# Shaping a nanobody against a PepSY domain-containing protein

We start with a nanobody of 124 residues that has no settled place on its target: the prediction cannot say with confidence how the two fit together. That target is a PepSY domain-containing protein from Thermaceae, and our sequence may be just one domain of it. Every structure and every outcome here comes from computation, with nothing measured at the bench.

Here is the target: MLEVKEAVRIAMDYIQSLYSEKQLPELRLEEVELTPDNQFWEVTLSFVVREPTAYLSLGEAARTREYKVFRINAETGQVQSMKIRRF

And here is the starting binder: QVQLVESGGGLVQPGGSLRLSCAASGFNLGLYAMGWFRQDPGKEREFVAALELLGDSAAYADSVKGRFTISRDNAKNTLYLQMNNPKPEDTAVYYCARRRPGGPYNSAGGYDYWGQGTQVTVSS

The predicted pose of the binder on its target:
């Protein structure tokens, strides 16, 4: 079974293989959970998304975070899915 | 059932030290970002310190940097706040809290589970 830190490394490597550094500002680990059946690590990462069409009163673009949850096979380290996570 | 229980508060002299403990149950403390906040009566909870999950990465309010240290013991499922050189303005009820996914580390609104608090009084 993969260690939790290895599952996190796999998720980080995976998202960085799909997106440029410019597309992932302030990438952050949010949560790690093993599924109840111990088959998968669920790793949640987030990064800043700037909304250029919405402005604060001082002319600053509005900032939000997008969340991706990675389901990673706890035995093999294969990424089964990367999905948007909403709270 | 998630539960957080603070202990170790009390009266301390300026320049002394005190260690607060936060015993967690119902979850693995090492897998969550955690924080310490403090509150005077009638005021909002003020950020003190935060510790990220899985490692030793911590952030502190400017007013406590260099004096307070947040840490955890995963074997005991317990979070700590070491308070060195406390000042009278550090007098407050101290709360530990678990950060919700997506919560800001330095705002009480970023945390979804709270303890009941422990009183720290620094004599003047």
């Amino acid at each position: 079974m993969l260690e939790v830190k290895e599952a996190v490394r796999i998720a980080m490597d995976y998202i960085q293989s799909l997106y440029s550094e410019k597309q992932l500002p302030e990438l952050r680990l949010e949560e790690v959970e093993l599924t109840p059946d111990n088959q998968f690590w669920e790793v949640t990462l987030s990064f800043v998304v700037r909304e250029p069409t919405a402005y604060l009163s001082l002319g600053e673009a509005a900032r939000t975070r997008e969340y991706k949850v990675f389901r990673i096979n706890a035995e093999t380290g294969q990424v089964q899915s990367m999905k948007i996570r909403r709270f | 059932q998630v539960q957080l229980v603070e202990s170790g508060g009390g009266l301390v002299q300026p320049g002394g030290s005190l260690r607060l403990s936060c015993a967690a149950s119902g979850f693995n403390l090492g897998l969550y970002a955690m924080g310490w906040f403090r509150q005077d009566p009638g005021k909002e909870r003020e950020f003190v310190a935060a510790l990220e999950l899985l490692g030793d990465s911590a952030a502190y309010a400017d007013s406590v940097k260099g004096r307070f240290t947040i840490s955890r013991d995963n074997a005991k499922n317990t979070l700590y706040l070491q308070m060195n050189n406390p000042k009278p303005e550090d007098t407050a009820v101290y709360y530990c809290a678990r950060r919700r996914p997506g919560g800001p580390y330095n705002s009480a609104g970023g945390y979804d589970y709270w303890g009941q608090g422990t009183q720290v009084t620094v004599s003047s």

We number residues straight along each chain, without an antibody numbering scheme. In each round, a script makes one or more changes to the best design so far, which we will call the working design, and we compare the variant against it.

## Round 1: L31Y + Y32H

The L31Y + Y32H variant is predicted to associate with the target more readily than the starting design. Both changes lie in CDR1, the first binding loop, and we now have a pose we can read. The binder's Y31 rests against the target's V4, V32 and W41, and its backbone hydrogen bonds to the backbone of V32. Next door, the binder's H32 lies against the target's E31 and hydrogen bonds to it.

The chemistry makes sense: an aromatic ring meets a hydrophobic patch formed by helix and strand residues, while a polar ring meets an acid. Because the changes arrive together, this round cannot divide the credit. We carry both forward.

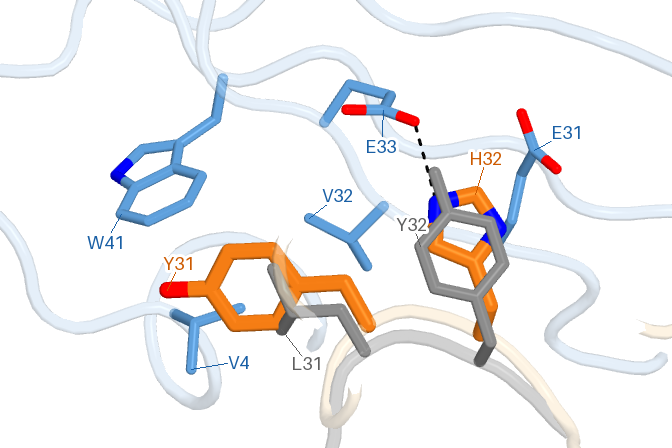
L31Y + Y32H near target residues V4, E31, V32, E33 and W41, with old side chains in gray, new ones in orange and the target's residues in blue. Here and below, any dashes link polar atoms that lie close in one sampled model; the discussion ignores those that don't recur across predictions.

## Round 2: G102H

If we apply G102H to the binder, predicted binding goes down sharply. In the working design, G102 in CDR3 uses its backbone to hydrogen bond to the target's E30. With histidine there, the binder can no longer be placed reliably. Perhaps the loop, as it sits in this design, needs glycine's flexibility or has no room for a ring. We keep G102.

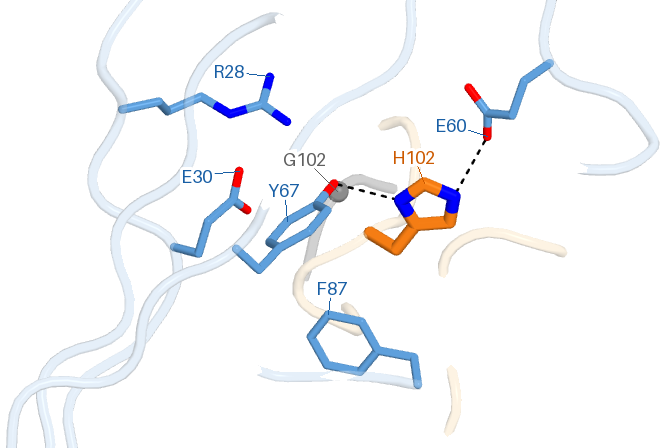
G102H with target residues R28, E30, E60, Y67 and F87.

## Round 3: P101F

Now P101F on the binder: modelled binding is far down against the working design. P101, also in CDR3, sits against the target's E31 and F87, whereas the phenylalanine variant finds no convincing pose. Proline is compact and restricts the backbone, so one reading is that this version of the binder cannot accommodate a larger side chain on a looser loop. P101 stays.

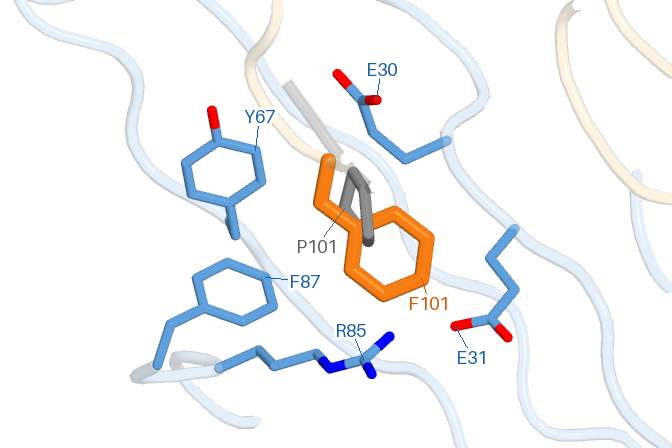
P101F beside the target's E30, E31, Y67, R85 and F87.

## Round 4: L54Y

As a result of L54Y, a great deal of predicted affinity is lost. The binder's L54, in CDR2, touches V4 on the target's helix, a simple pairing of aliphatic side chains. With tyrosine, the whole placement becomes uncertain. The longer ring and its hydroxyl may fit poorly on that small hydrophobic spot. We hold on to leucine.

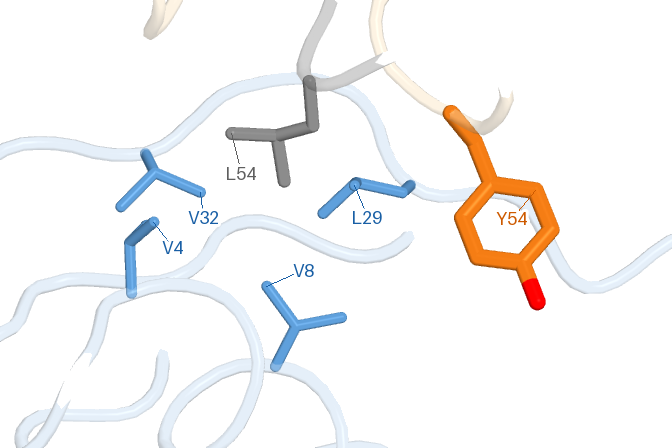
L54Y, laid onto the earlier design's pose, with target residues V4, V8, L29 and V32.

## Round 5: R98L

The R98L variant is expected to associate less readily than the working design. Neither arginine nor leucine at this CDR3 position makes a lasting contact with the target. Yet over in CDR1, H32 loses its hydrogen bond to the target's E31. We might infer that R98 helps arrange the binder's loops from behind the interface. We retain it.

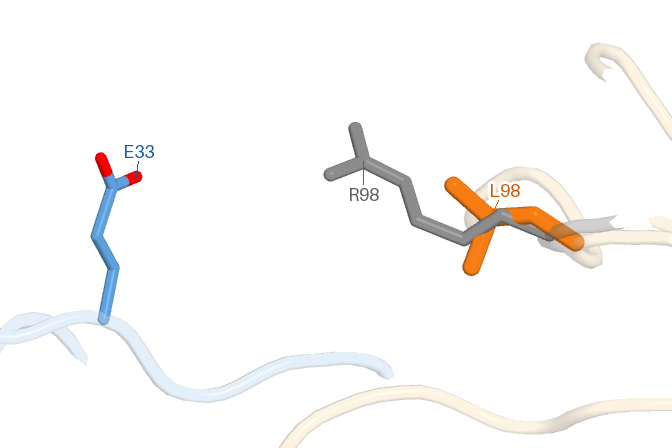
R98L with the target's E33.

## Round 6: G102W

If we make G102W, computed binding falls steeply. Glycine offers its backbone hydrogen bond to the target's E30; the tryptophan variant has no trustworthy pose at all. This echoes histidine on the same working design, and suggests that the loop in its present arrangement copes badly with bulk at 102. The working design is unchanged.

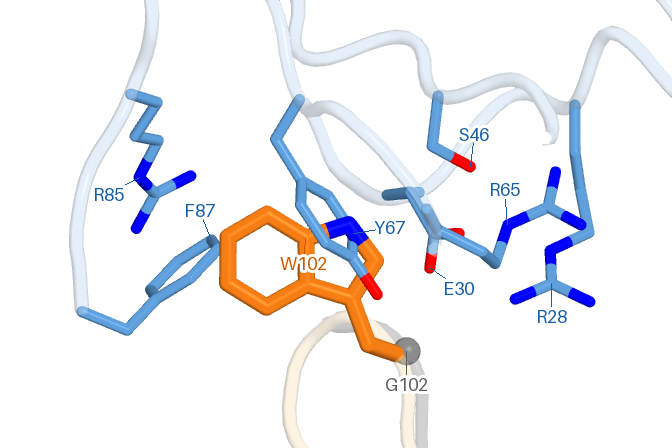
G102W, overlaid on the earlier design's pose, among target residues including E30, Y67, R85 and F87.

## Round 7: Y31R + P101R

Next, Y31R + P101R on the binder: predicted binding is down by a wide margin. Beforehand, Y31 covers the target's V4, V32 and W41, and P101 meets its E31 and F87. Afterwards, there is no dependable pose to inspect. Arginine might look attractive near the target's glutamates, but both positions touch hydrophobic side chains, which may make poor company for a charge. We cannot tell which change does the harm, and we keep neither.

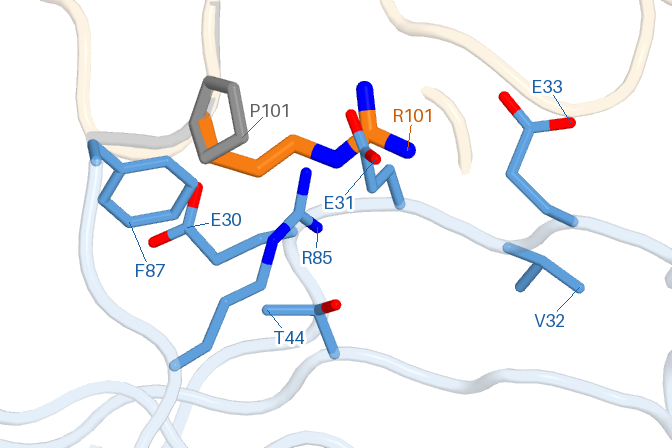
The P101R change of Y31R + P101R, laid onto the earlier design's pose, near target residues including E30, E31, R85 and F87.

## Round 8: L53P + R99K

With L53P + R99K, the binder gains predicted affinity. In CDR2, L53 lies across the target's strand residues L29, E30 and E31, while its replacement, P53, touches only L29. The binder's L54 now reaches L29 as well. In CDR3, R99 has no consistent partner, and K99 just grazes the target's E30. Meanwhile, G102 gives up its backbone hydrogen bond to E30.

Notice that the design improves while shedding some contacts. Proline may settle CDR2 against the hydrophobic L29, and CDR3 may be freer to rearrange, but we cannot separate the two changes. Both enter the working design.

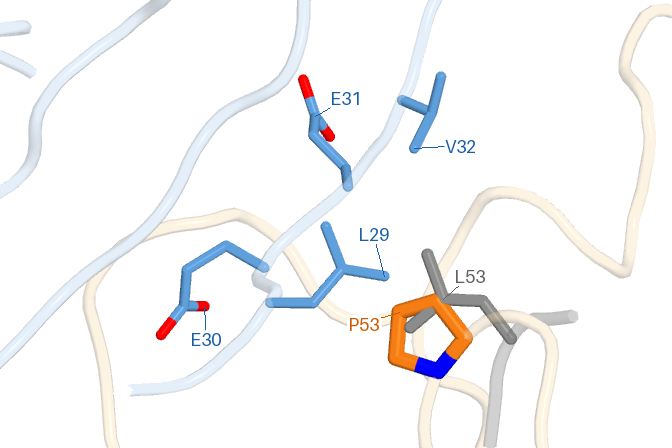
The L53P change of L53P + R99K beside the target's L29, E30, E31 and V32.

## Round 9: P101F

On this new background, the P101F variant is predicted to associate about as readily as the working design. Where proline meets the target's E31 and F87, phenylalanine lies against Y67, R85, R86 and F87. Elsewhere, the binder's H32 loses its hydrogen bond to E31, so gains and losses may roughly cancel. A change that is very costly in round 3 is tolerated here, but with no clear advantage we stay with proline.

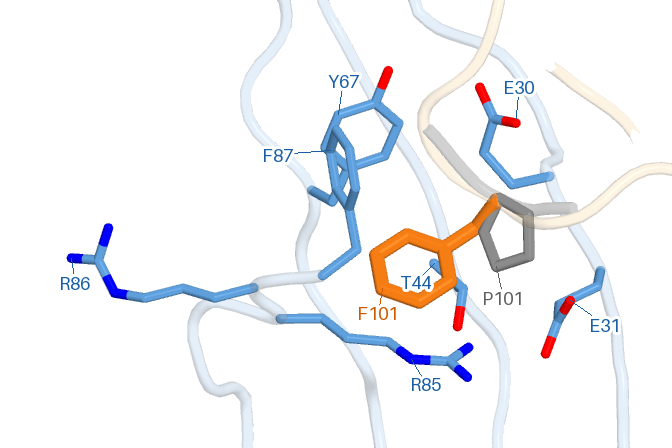
P101F among target residues including E31, Y67, R85, R86 and F87.

## Round 10: G102H

If we apply G102H now, modelled binding goes up. Glycine only brushes the target's E30 and Y67, whereas histidine settles against Y67 and F87, aromatic side chains that offer it broad surfaces. The gain comes even though the binder's H32 loses a hydrogen bond to the target's E33.

Compare round 2. The only sequence difference is L53P + R99K, after which G102 no longer has its backbone hydrogen bond to E30. Plausibly, replacing glycine now sacrifices less. H102 joins the working design.

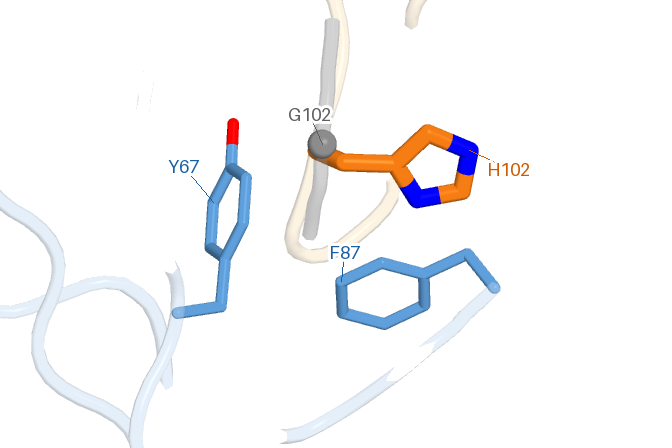
G102H with the target's Y67 and F87.

## Round 11: Y31L

Y31L on the binder: computed binding is far below that of the working design. This restores the starting residue, and it gives us a clean comparison. Leucine still touches the target's V4 and V32, and the backbone hydrogen bond with V32 survives. What disappears is the contact with the target's W41. The natural inference is that tyrosine's reach to that tryptophan matters greatly, and that being hydrophobic is not enough here. We keep Y31.

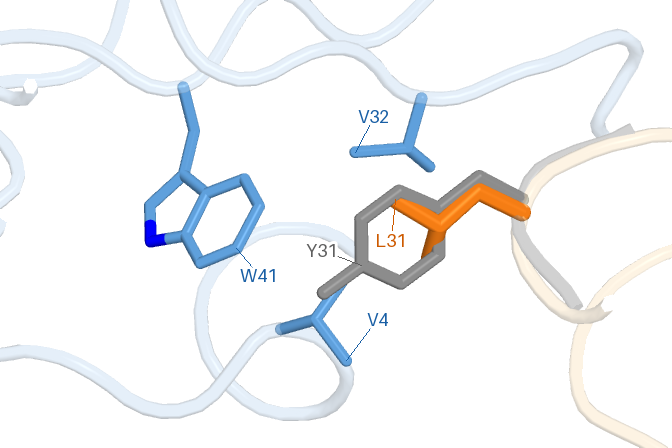
Y31L beside target residues V4, V32 and W41.

## Round 12: P101L

As a result of P101L, much of the predicted affinity is lost. Proline at this stage touches the target's E31, R85 and F87. Leucine keeps those partners, adds E30 and Y67, and makes a backbone hydrogen bond to Y67. The contacts do not explain the loss, and they remind us that touching more of the target need not make a better design. Proline remains.

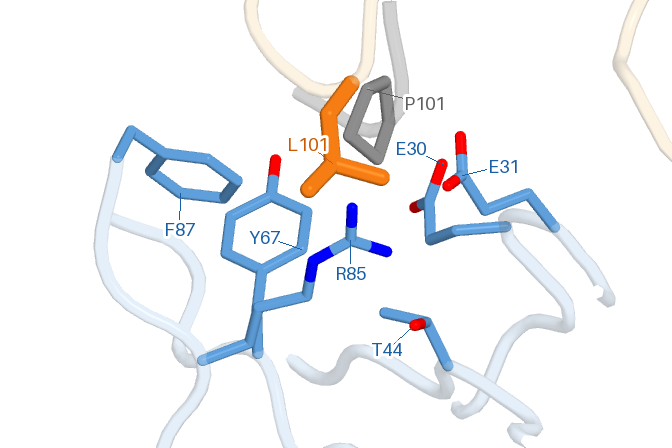
P101L with target residues E30, E31, T44, Y67, R85 and F87.

## Round 13: Y31S + P101S

The Y31S + P101S variant is expected to associate far less readily than the working design. We go from Y31 on the target's V4, V32 and W41, and P101 on its E31, R85 and F87, to a binder with no clear placement. Small, polar serines probably cannot cover those surfaces. Round 11 suggests that losing tyrosine could be enough, although this pair does not isolate it. Neither change is kept.

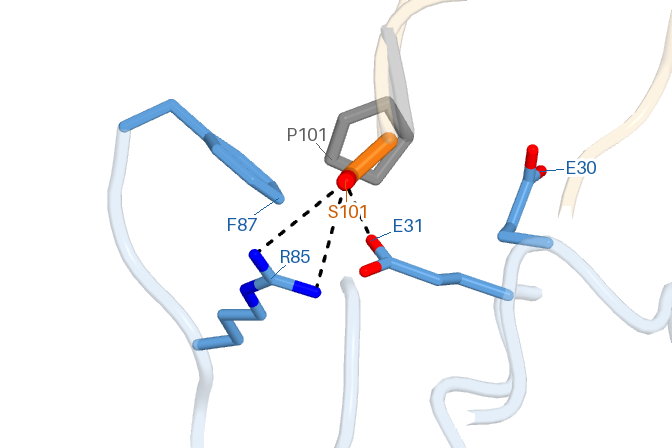
The P101S change of Y31S + P101S near the target's E30, E31, R85 and F87.

## Round 14: H102V

If we introduce H102V, predicted binding stays roughly flat. Valine keeps histidine's contacts with the target's Y67 and F87 and adds R85 and R86. Other parts of the binder adjust: E52 meets the target's R28, K99 forms a salt bridge with E30, and the G103 backbone hydrogen bonds to Y67, while P101 loses touch with F87. All that rearrangement brings no clear benefit, though it suggests that position 102 can do without a ring. We continue with histidine.

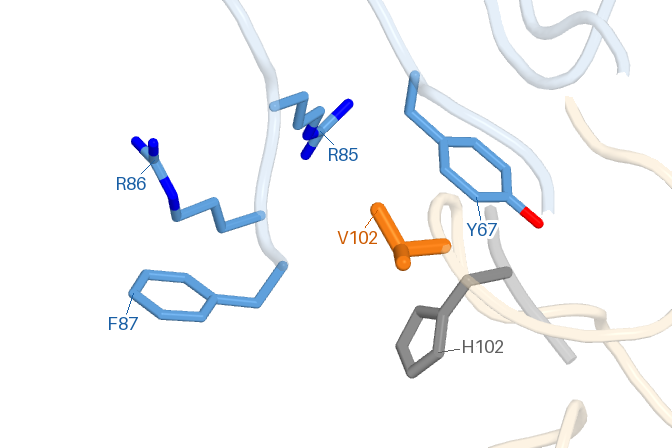
H102V beside target residues Y67, R85, R86 and F87.

## Round 15: L54R

Now L54R on the binder: modelled binding is sharply down. Leucine rests on the target's V4 and L29, and with arginine the prediction no longer settles on a pose. A long, charged side chain is probably a poor match for that patch. Taken with L54Y, this points to a preference for a modestly sized aliphatic residue. L54 stays.

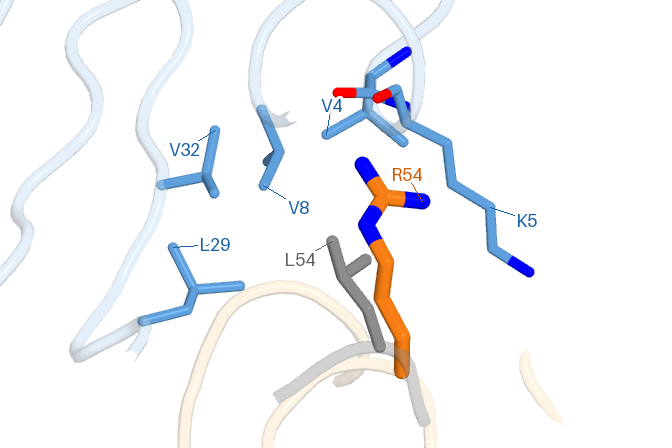
L54R, overlaid on the earlier design's pose, with the target's V4, K5, V8, L29 and V32.

## Round 16: P101F

As a result of P101F, predicted affinity is gained this time. Phenylalanine preserves proline's contacts with the target's E31, R85 and F87, and extends to T44 and Y67. Its flat ring plausibly suits the aromatic Y67 and F87 in a way that the branched leucine of round 12 does not.

But the ring alone cannot be the explanation. This same change is very harmful before L53P + R99K, neutral after it, and helpful once G102H is also present. Perhaps H102 helps position the loop so that its neighbour fits. We carry F101 forward.

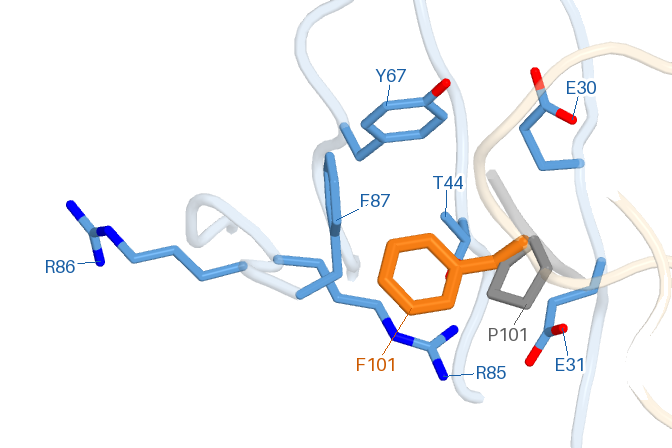
P101F among target residues including E31, T44, Y67, R85 and F87.

## Round 17: H102Y

The H102Y variant is predicted to associate about as readily as the working design. Tyrosine lies against the target's Y67 and F87, just as histidine does. Its larger ring and hydroxyl find no new partner, which fits the idea that several side chains can now serve at this position. We keep H102.

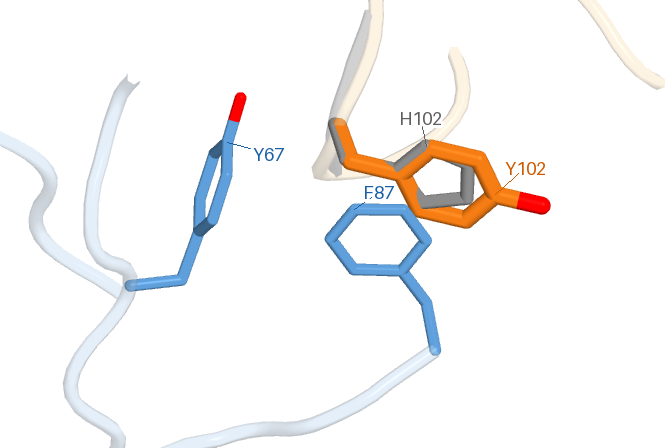
H102Y with target residues Y67 and F87.

## The design with L31Y + Y32H + L53P + R99K + P101F + G102H

Our best design overall is the one from round 16. Its predicted binding is far better than that of the starting nanobody, and its interface is modelled with confidence.

Here is its sequence: QVQLVESGGGLVQPGGSLRLSCAASGFNLGYHAMGWFRQDPGKEREFVAALEPLGDSAAYADSVKGRFTISRDNAKNTLYLQMNNPKPEDTAVYYCARKRFHGPYNSAGGYDYWGQGTQVTVSS

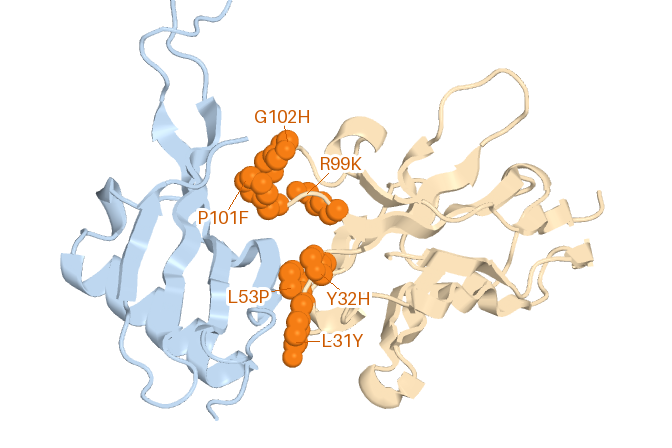
The whole final complex, with the target in pale blue, the binder in pale orange and the side chains that differ from the start as orange spheres.

So what does this target want from a binder? In CDR1, the predictions favor tyrosine at 31, covering the target's V4 and V32, reaching W41 and pairing backbone to backbone with V32. Leucine falls far short there. The binder's H32 sits alongside, against the target's E31. In CDR2, they favor compact hydrophobic residues, with P53 on the target's L29 and L54 on its V4 and L29. In CDR3, K99 ends up in a salt bridge with the target's E30. Remember, though, that H32, P53 and K99 are never tested alone.

The rest of the CDR3 interface centres on the target's Y67 and F87. With P53 and K99 in place, the predictions favor histidine over glycine at 102, and valine or tyrosine does about as well as histidine where tried. With H102 also present, they favor phenylalanine at 101.

They disfavor tyrosine or arginine at 54, leucine at 98 or 101, and paired arginines or serines at 31 and 101. They also disfavor the bulky residues tried at 101 and 102 while the binder still has L53 and R99. In these predictions, the target's aromatic patch rewards a ring only when the rest of the binder is arranged to present it.